# Stepwise changes to an antibody Fv against ferredoxin:thioredoxin reductase

The starting design was an antibody Fv that sat across helices and loops of ferredoxin:thioredoxin reductase from the Parcubacteria group. All structures and binding effects described here were predicted by computation, not measured.

Target: MIMAMTNDNEKIEEIIREYEEYAKKNGFSLNPNKKVAERIVKSLLEREKRFGQRYCPCRKITGNFEEDKKIICPCEFHRQEIKRNGHCLCELFVKA

Starting design: VH: EVQLVESGGGLIQPGGSLRLSCVVSGFADDFPPESWIRQAPGKGLEWVSVIRPMGSTLYADSVKGRFTISRDSSQNTLYLQMNSLRAEDTAVYYCARRINADFAWGQGTLVTVSS VL: DIQMTQSPSPLSASVGDRVTITCQASQDEDIVLNWYQQKPGKAPKLLIHDDDNLQAGVPSRFSGSGSGTDFTFTISSLQPEDIATYYCQQYDYDRWTFGGGTKVEIK

Backbone model:
Amino acid sequence: MIMAMTNDNEKIEEIIREYEEYAKKNGFSLNPNKKVAERIVKSLLEREKRFGQRYCPCRKITGNFEEDKKIICPCEFHRQEIKRNGHCLCELFVKA
Amino acid sequence: EVQLVESGGGLIQPGGSLRLSCVVSGFADDFPPESWIRQAPGKGLEWVSVIRPMGSTLYADSVKGRFTISRDSSQNTLYLQMNSLRAEDTAVYYCARRINADFAWGQGTLVTVSS
Amino acid sequence: DIQMTQSPSPLSASVGDRVTITCQASQDEDIVLNWYQQKPGKAPKLLIHDDDNLQAGVPSRFSGSGSGTDFTFTISSLQPEDIATYYCQQYDYDRWTFGGGTKVEIK
Repeated sequence: MIMAMTNDNEKIEEIIREYEEYAKKNGFSLNPNKKVAERIVKSLLEREKRFGQRYCPCRKITGNFEEDKKIICPCEFHRQEIKRNGHCLCELFVKA
Repeated sequence: EVQLVESGGGLIQPGGSLRLSCVVSGFADDFPPESWIRQAPGKGLEWVSVIRPMGSTLYADSVKGRFTISRDSSQNTLYLQMNSLRAEDTAVYYCARRINADFAWGQGTLVTVSS
Repeated sequence: DIQMTQSPSPLSASVGDRVTITCQASQDEDIVLNWYQQKPGKAPKLLIHDDDNLQAGVPSRFSGSGSGTDFTFTISSLQPEDIATYYCQQYDYDRWTFGGGTKVEIK
């Protein structure tokens, strides 16, 4: 149990670093609240394990791939949402 | 099919308090923003408050400082704590939840603030 | 904050008429506009999302258009069951701003 929890934590930290780099490259930021960012990434990982893709946890998976591919993180909508709202729907990415 | 049911409305005197509940039923494995919207009798729709997926909250200026939105995710229930009620808070209160490009709305619960 | 000015209110028309309702935003802030129908005693029903996208099951006589600050909702041929109040709504996940509503009545 402890080793399995450690592996998940290491993967969560790896994904967080991936998304931090992605956000910097694209002119926005990862949510500075680390607990929030970790909870969202954990939810993405759970959805990846269950459904095969990192589907946004704040959006409904419809079962229609042409619609569902739009919500694979980073979703099709995140840049416009950050511009318009200061954050994407799930709040993983925020305005710099 | 996701359904929302509000409860907790009623008649209250000015200065009083009520807590509204909105229970989400049906299969939902997402946690989008959840909102309260109200409609005074014979009037238009007015946004009241939202709780964001990760817990941050926003309020309309007319209710800020008096109303508190909260959520118990383990029971799929959205709350609106309404304090220091005024006559102008009289309305049907709806909860609403995003379902991608659509919104699910409850049936509403009436709050009447009158002496 | 963005304010939505909706007109006309009210509106009377005959069955078969083309009905046009407009909403104007106070600021051009990348407005995303939805249109709702509300019948007495019922919750609002979303008809059109993101300016011009018709919800599933909504009749094709309903349409939306517009950009910037000026938006239009149209019923191409008014039917008796279309008697309702119609609202525009600016939406950004955080705040919702509704227009004042347009009550549509049959002459």

Numbering is sequential along each chain rather than by an antibody scheme. Binder residues are prefixed VH or VL, and unprefixed residues belong to the target.

In CDR-H1, VH D29 formed a salt bridge with R47, VH D30 and VH F31 lay along the loop from P57 to K60, and VH P33 touched L89. CDR-H2 reached the helical residues V36, R39 and I40, as well as C58, H87 and E91. In CDR-H3, VH N100 met K60, while VH R98 sat near the like-charged R59. The VL loops covered E81, K83, R84, N85, H87 and L89.

## Round 1: VL Y93N

VL Y93, in CDR-L3, hydrogen-bonded to E81 and rested against E81 and L89. As a variant of the starting design, VL Y93N was predicted to be a stronger binder, and it became the parent.

The asparagine made a backbone hydrogen bond to N85. Elsewhere, VH R52 left H87 and gained a salt bridge with E91, and VH R98 reached L89. Removing the bulky ring may have let both chains settle differently against the target.

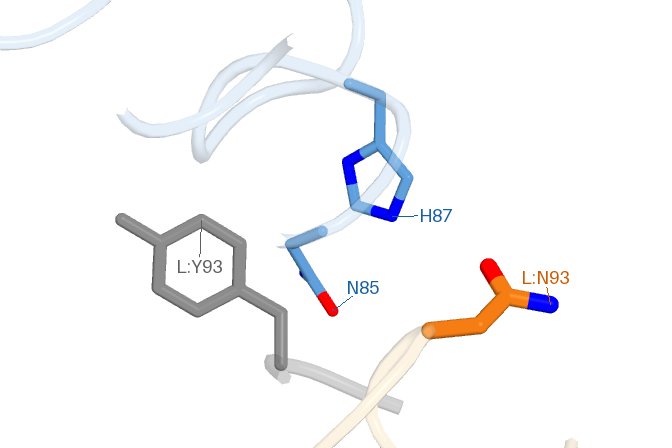
VL Y93N with target N85 and H87, showing the old side chain in gray, the new one in orange and target residues in blue. Throughout, dashed lines are the polar contacts of just the one model drawn; some don't hold up in repeat predictions, and the text doesn't count them.

## Round 2: VH F31Y + VH N100S

VH F31 shared a main-chain hydrogen bond with P57, while VH N100 lay against K60 and hydrogen-bonded to its backbone. When binding was computed for VH F31Y + VH N100S, the variant bound far less strongly than the parent.

No reliable pose emerged, and this round alone could not apportion the loss between the added hydroxyl and the shortened polar side chain.

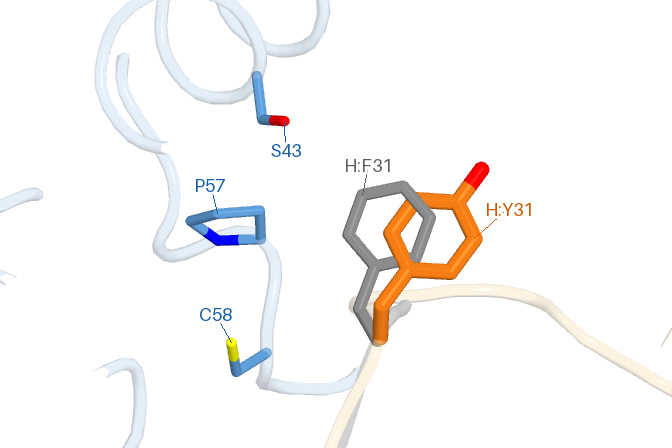
VH F31Y with target S43, P57 and C58.

## Round 3: VH F31Y + VL D94G

VH F31Y, at the P57 contact, was next paired with VL D94G, which replaced a residue hydrogen-bonded to N85 and H87. The pair appeared to leave predicted affinity much lower.

The Fv adopted a different pose, with VH Y31 against F65, K69 and I72 and VL G94 making no lasting contact. Either change could have unsettled the original arrangement.

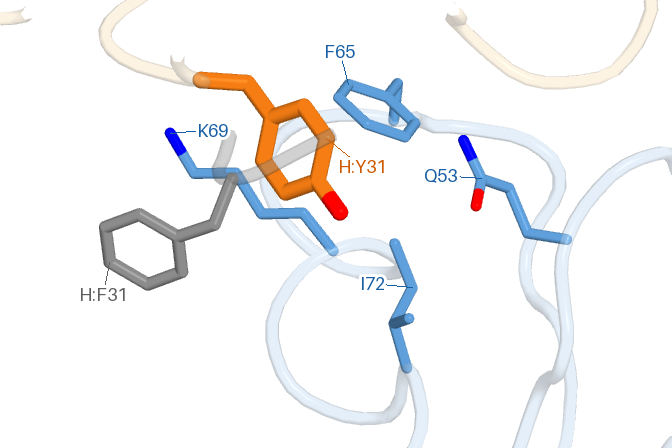
VH F31Y with target Q53, F65, K69 and I72.

## Round 4: VH N100S

VH N100S alone shortened the CDR-H3 residue that touched K60 and bonded to its backbone. This variant of the parent was modelled as a far weaker binder.

It could not be placed on the target with confidence. Serine can form hydrogen bonds, but may have been too short to reach the backbone as the amide did.

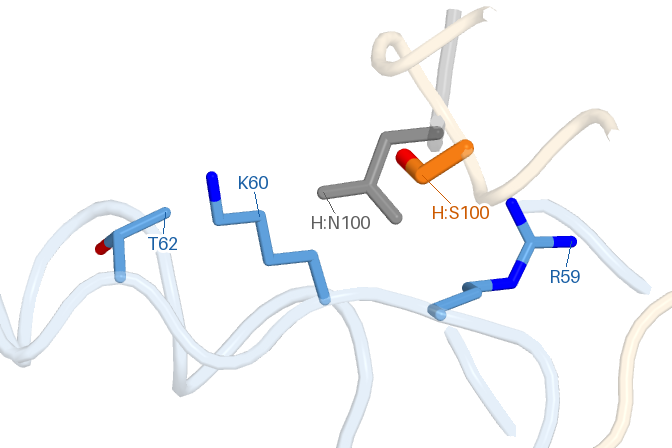
VH N100S with target R59, K60 and T62.

## Round 5: VH F31Y

On its own, VH F31Y added a hydroxyl to the residue whose main chain paired with P57. On assessment, the variant was predicted to bind much less strongly than the parent.

Its pose was uncertain. Each change from round 2 was therefore damaging by itself. A backbone bond does not explain a side-chain preference, but the ring's surroundings may have lacked room or a polar partner for the hydroxyl.

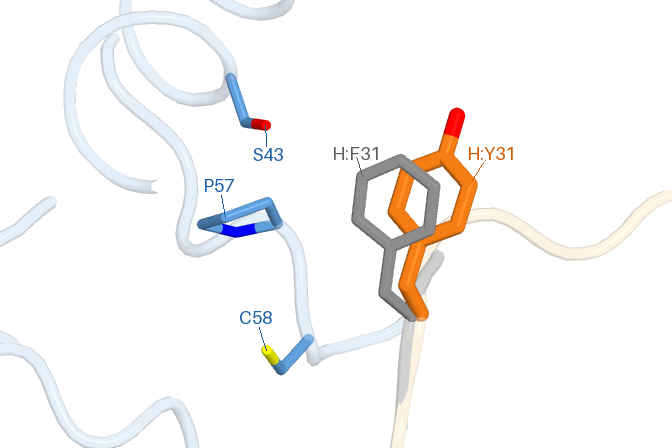
VH F31Y with target S43, P57 and C58.

## Round 6: VH N100I

VH N100I put a branched hydrocarbon in place of the amide that met K60. The change seemed to leave computed affinity far lower.

No dependable binding mode was found. Isoleucine is close to asparagine in size but has no side-chain hydrogen-bonding group, which suggested that filling the space was insufficient.

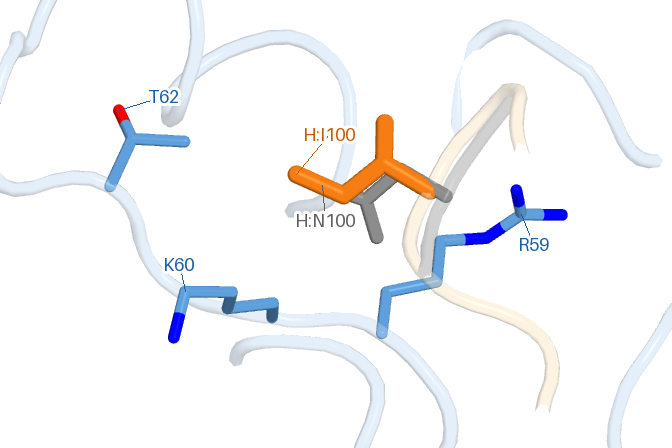
VH N100I with target R59, K60 and T62.

## Round 7: VH M54I

VH M54, in CDR-H2, lay on the helical patch of V36, R39 and I40. Relative to the parent, VH M54I was a weaker predicted binder.

Isoleucine kept V36, touched E91 and made a backbone hydrogen bond to R39, but no longer packed against R39 or I40. The longer, more flexible methionine probably followed the helix surface better than a side chain branched near the backbone.

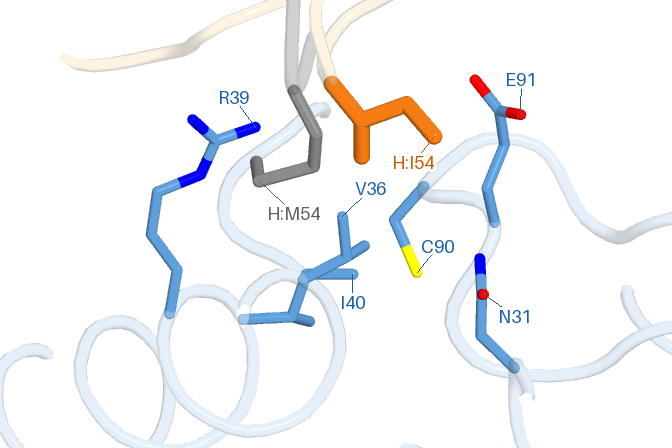
VH M54I with target N31, V36, R39, I40, C90 and E91.

## Round 8: VH F31E

VH F31E exchanged the aromatic ring beside P57 for a carboxylate. When its binding was modelled, the variant bound far less strongly than the parent.

The complex had no well-defined arrangement. Together with the tyrosine result, this suggested a preference for a nonpolar ring, despite the basic residues further along the target loop.

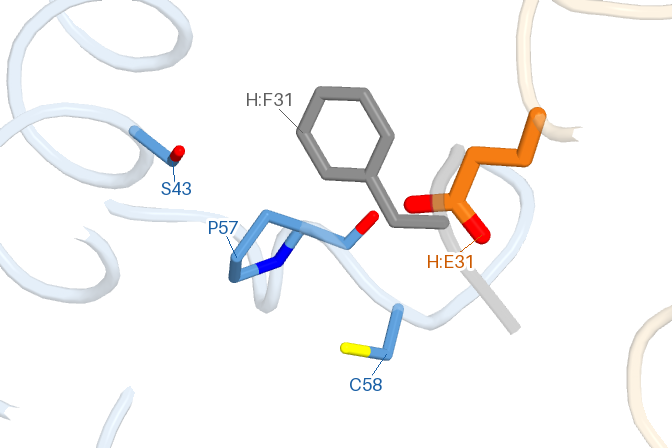
VH F31E with target S43, P57 and C58.

## Round 9: VL D30A

VL D30, in CDR-L1, touched R84 in the parent and had formed a salt bridge with K83 in the starting design. VL D30A appeared to leave expected affinity much lower.

Alanine made no consistent target contact, and VH D30, on the other chain, lost its contact with K60. The VL carboxylate probably complemented the positive charge of K83 and R84 even without a direct salt bridge.

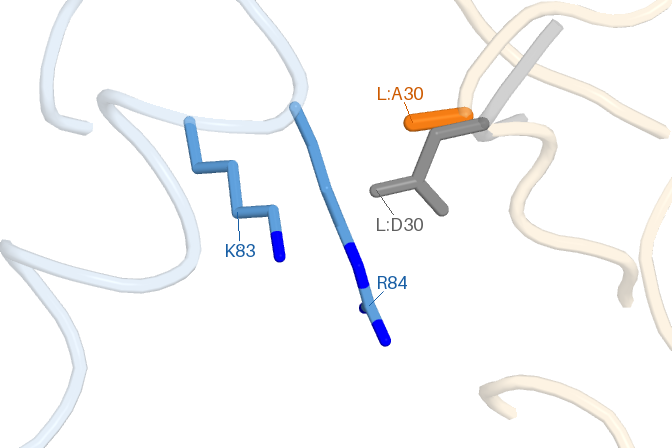
VL D30A with target K83 and R84.

## Round 10: VH F31Y + VH I99D

VH F31Y, at the P57 contact, was combined with VH I99D, at a CDR-H3 residue that only grazed K60. The double variant was predicted to be a much weaker binder than the parent.

No trustworthy pose resulted. An acid near K60 did not compensate for the tyrosine, and its own effect remained unknown.

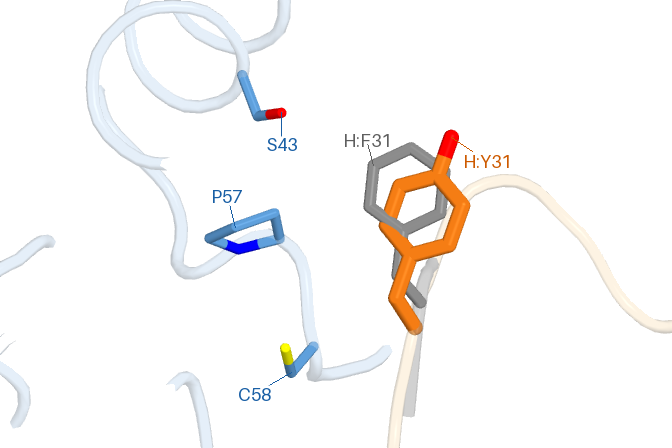
VH F31Y with target S43, P57 and C58.

## Round 11: VH R52H + VL V32D

VH R52, in CDR-H2, formed a salt bridge with E91, and VL V32, in CDR-L1, leaned on R84. Binding was computed for VH R52H + VL V32D, and the variant bound more strongly than the parent. Both changes were carried forward.

VH H52 still touched E91 without the salt bridge, while VL D32 formed one with R84. VH S56 gained a hydrogen bond to E91, VL D30 a backbone hydrogen bond to R84, and VL D92 a contact with R84, although VH R98 left L89. Better charge matching around R84 was a plausible cause, but neither change was tested alone.

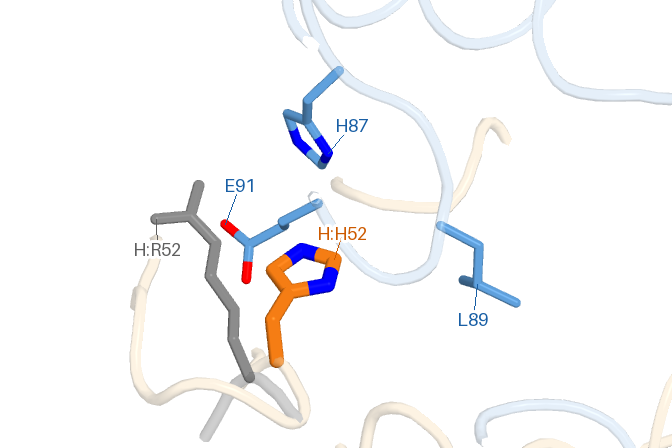
VH R52H with target H87, L89 and E91.

## Round 12: VL D30L + VL D92G

In the new parent, VL D30 hydrogen-bonded to Q80 and R84, while VL D92 touched R84 and N85 and hydrogen-bonded to the latter. VL D30L + VL D92G seemed to leave modelled affinity far lower.

The Fv could not be positioned reliably. Loss of the VL D30 charge would fit round 9, though glycine may also have loosened CDR-L3.

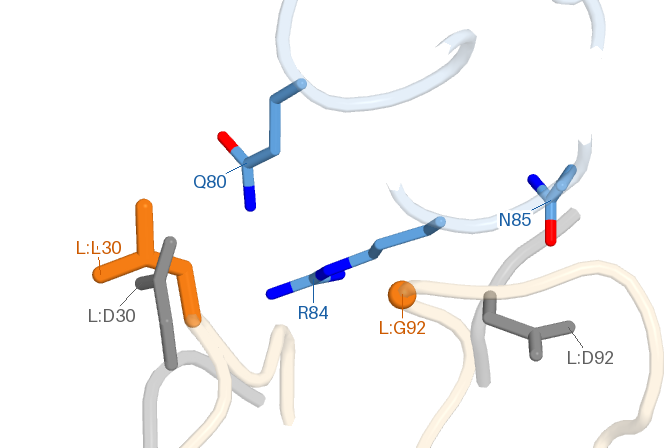
VL D30L + VL D92G with target Q80, R84 and N85.

## Round 13: VH N100T

VH N100T placed a short, branched alcohol at the contact with K60 and its backbone. As a variant of the parent, it was a far weaker binder in the prediction.

As with serine and isoleucine, no convincing pose emerged. The position apparently needed both the reach and the hydrogen bonding of asparagine.

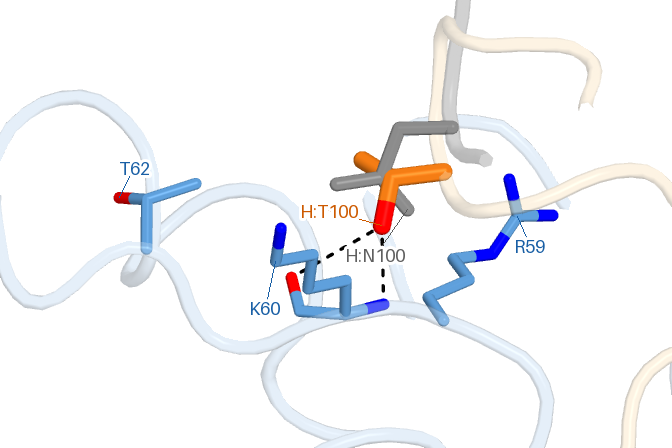
VH N100T with target R59, K60 and T62.

## Round 14: VH D29K

VH D29K reversed the charge of a CDR-H1 residue that formed salt bridges with R47 and R50. When assessed, the variant was expected to bind much less strongly than the parent.

Its placement was unresolved. Lysine facing these helical arginines would probably have replaced attraction with repulsion.

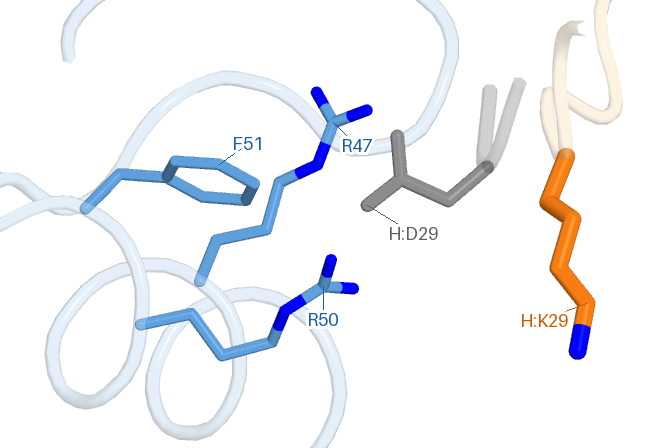
VH D29K with target R47, R50 and F51.

## Round 15: VH H52L

VH H52L substituted an aliphatic side chain for the histidine resting on E91. It appeared to leave predicted affinity about where it was, and the parent was retained.

Leucine also rested on E91, suggesting that this contact did not need a polar group. VH D29 and VL D30 gained backbone hydrogen bonds to R47 and Q80, respectively, whereas VL D32 lost its R84 salt bridge and VL D92 lost packing and a hydrogen bond with N85. These shifts may have cancelled out.

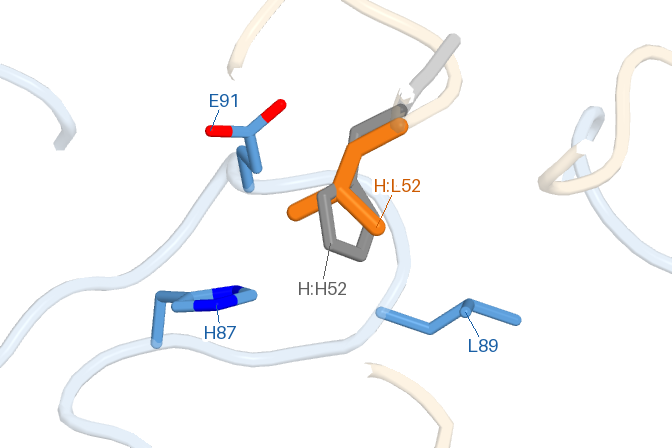
VH H52L with target H87, L89 and E91.

## Round 16: VH P33L + VL D94S

VH P33 contacted L89, while VL D94 touched N85 and hydrogen-bonded to H87. Compared with the parent, VH P33L + VL D94S was computed to be a far weaker binder.

No clear pose was obtained. Losing proline may have reshaped CDR-H1, or serine may have fallen short of H87, but the effects were not separated.

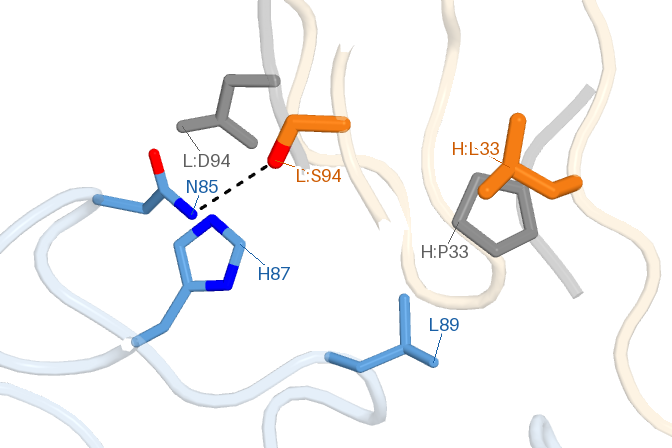
VH P33L + VL D94S with target N85, H87 and L89.

## Round 17: VL D92L

VL D92L removed a CDR-L3 acid that lay against R84 and N85 and hydrogen-bonded to N85. When its binding was modelled, the variant bound more strongly than the parent, and the change was kept.

Leucine retained only the R84 contact. VL D30 traded its Q80 hydrogen bond for salt bridges with K83 and R84, VH R98 returned to L89, and VL N93 lost contacts with E81 and L89. Leucine may have suited the aliphatic stem of R84 while neighbouring acids paired with its charge.

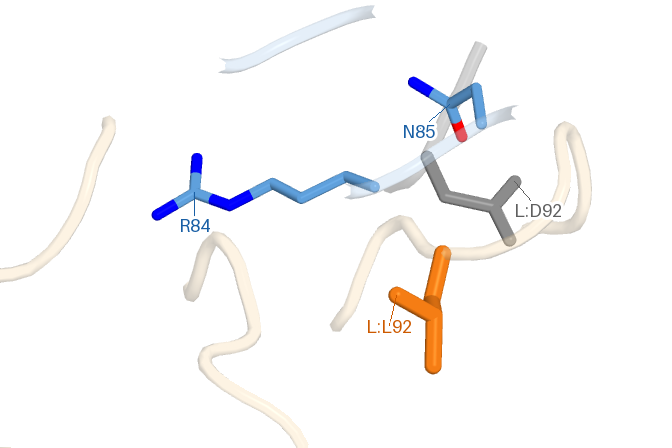
VL D92L with target R84 and N85.

## The final design and the target's preferences

The best design carried VH R52H + VL V32D + VL D92L + VL Y93N and was predicted to bind far more strongly than the starting design, with a confidently modelled interface.

Final design: VH: EVQLVESGGGLIQPGGSLRLSCVVSGFADDFPPESWIRQAPGKGLEWVSVIHPMGSTLYADSVKGRFTISRDSSQNTLYLQMNSLRAEDTAVYYCARRINADFAWGQGTLVTVSS VL: DIQMTQSPSPLSASVGDRVTITCQASQDEDIDLNWYQQKPGKAPKLLIHDDDNLQAGVPSRFSGSGSGTDFTFTISSLQPEDIATYYCQQYLNDRWTFGGGTKVEIK

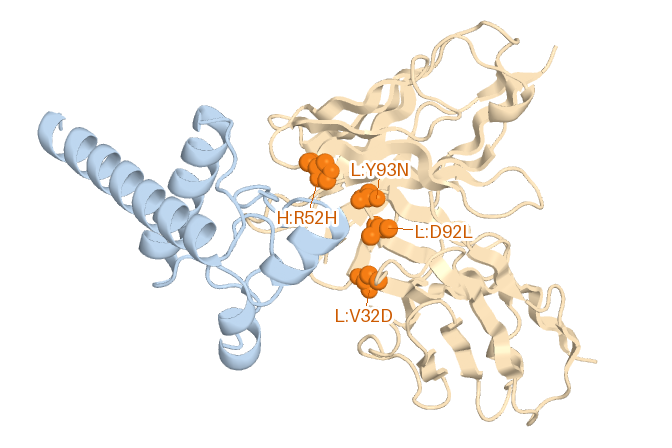
The final complex, with the target in pale blue, the binder in pale orange and side chains that differ from the start as orange spheres.

The predictions favored acids opposite the target's basic helices: VH D29 at R47 and R50, and VL D30 at K83 and R84. VL D32 and VL D50 also paired with R84, although their individual contributions were not isolated. Nearby, leucine was preferred to aspartate at VL 92, and asparagine to tyrosine at VL 93.

Along the loop from P57 to K60, the predictions favored the nonpolar ring of VH F31 and the amide of VH N100. Flexible, hydrophobic VH M54 suited V36, R39 and I40, whereas VH 52 accepted histidine or leucine against E91.

The predictions argued against a positive charge at VH 29, loss of the acid at VL 30, polar groups at VH 31, short or β-branched residues at VH 100, and isoleucine at VH 54. VH P33 and VL D94 were changed only in unfavorable pairs, so the case for keeping them was more tentative.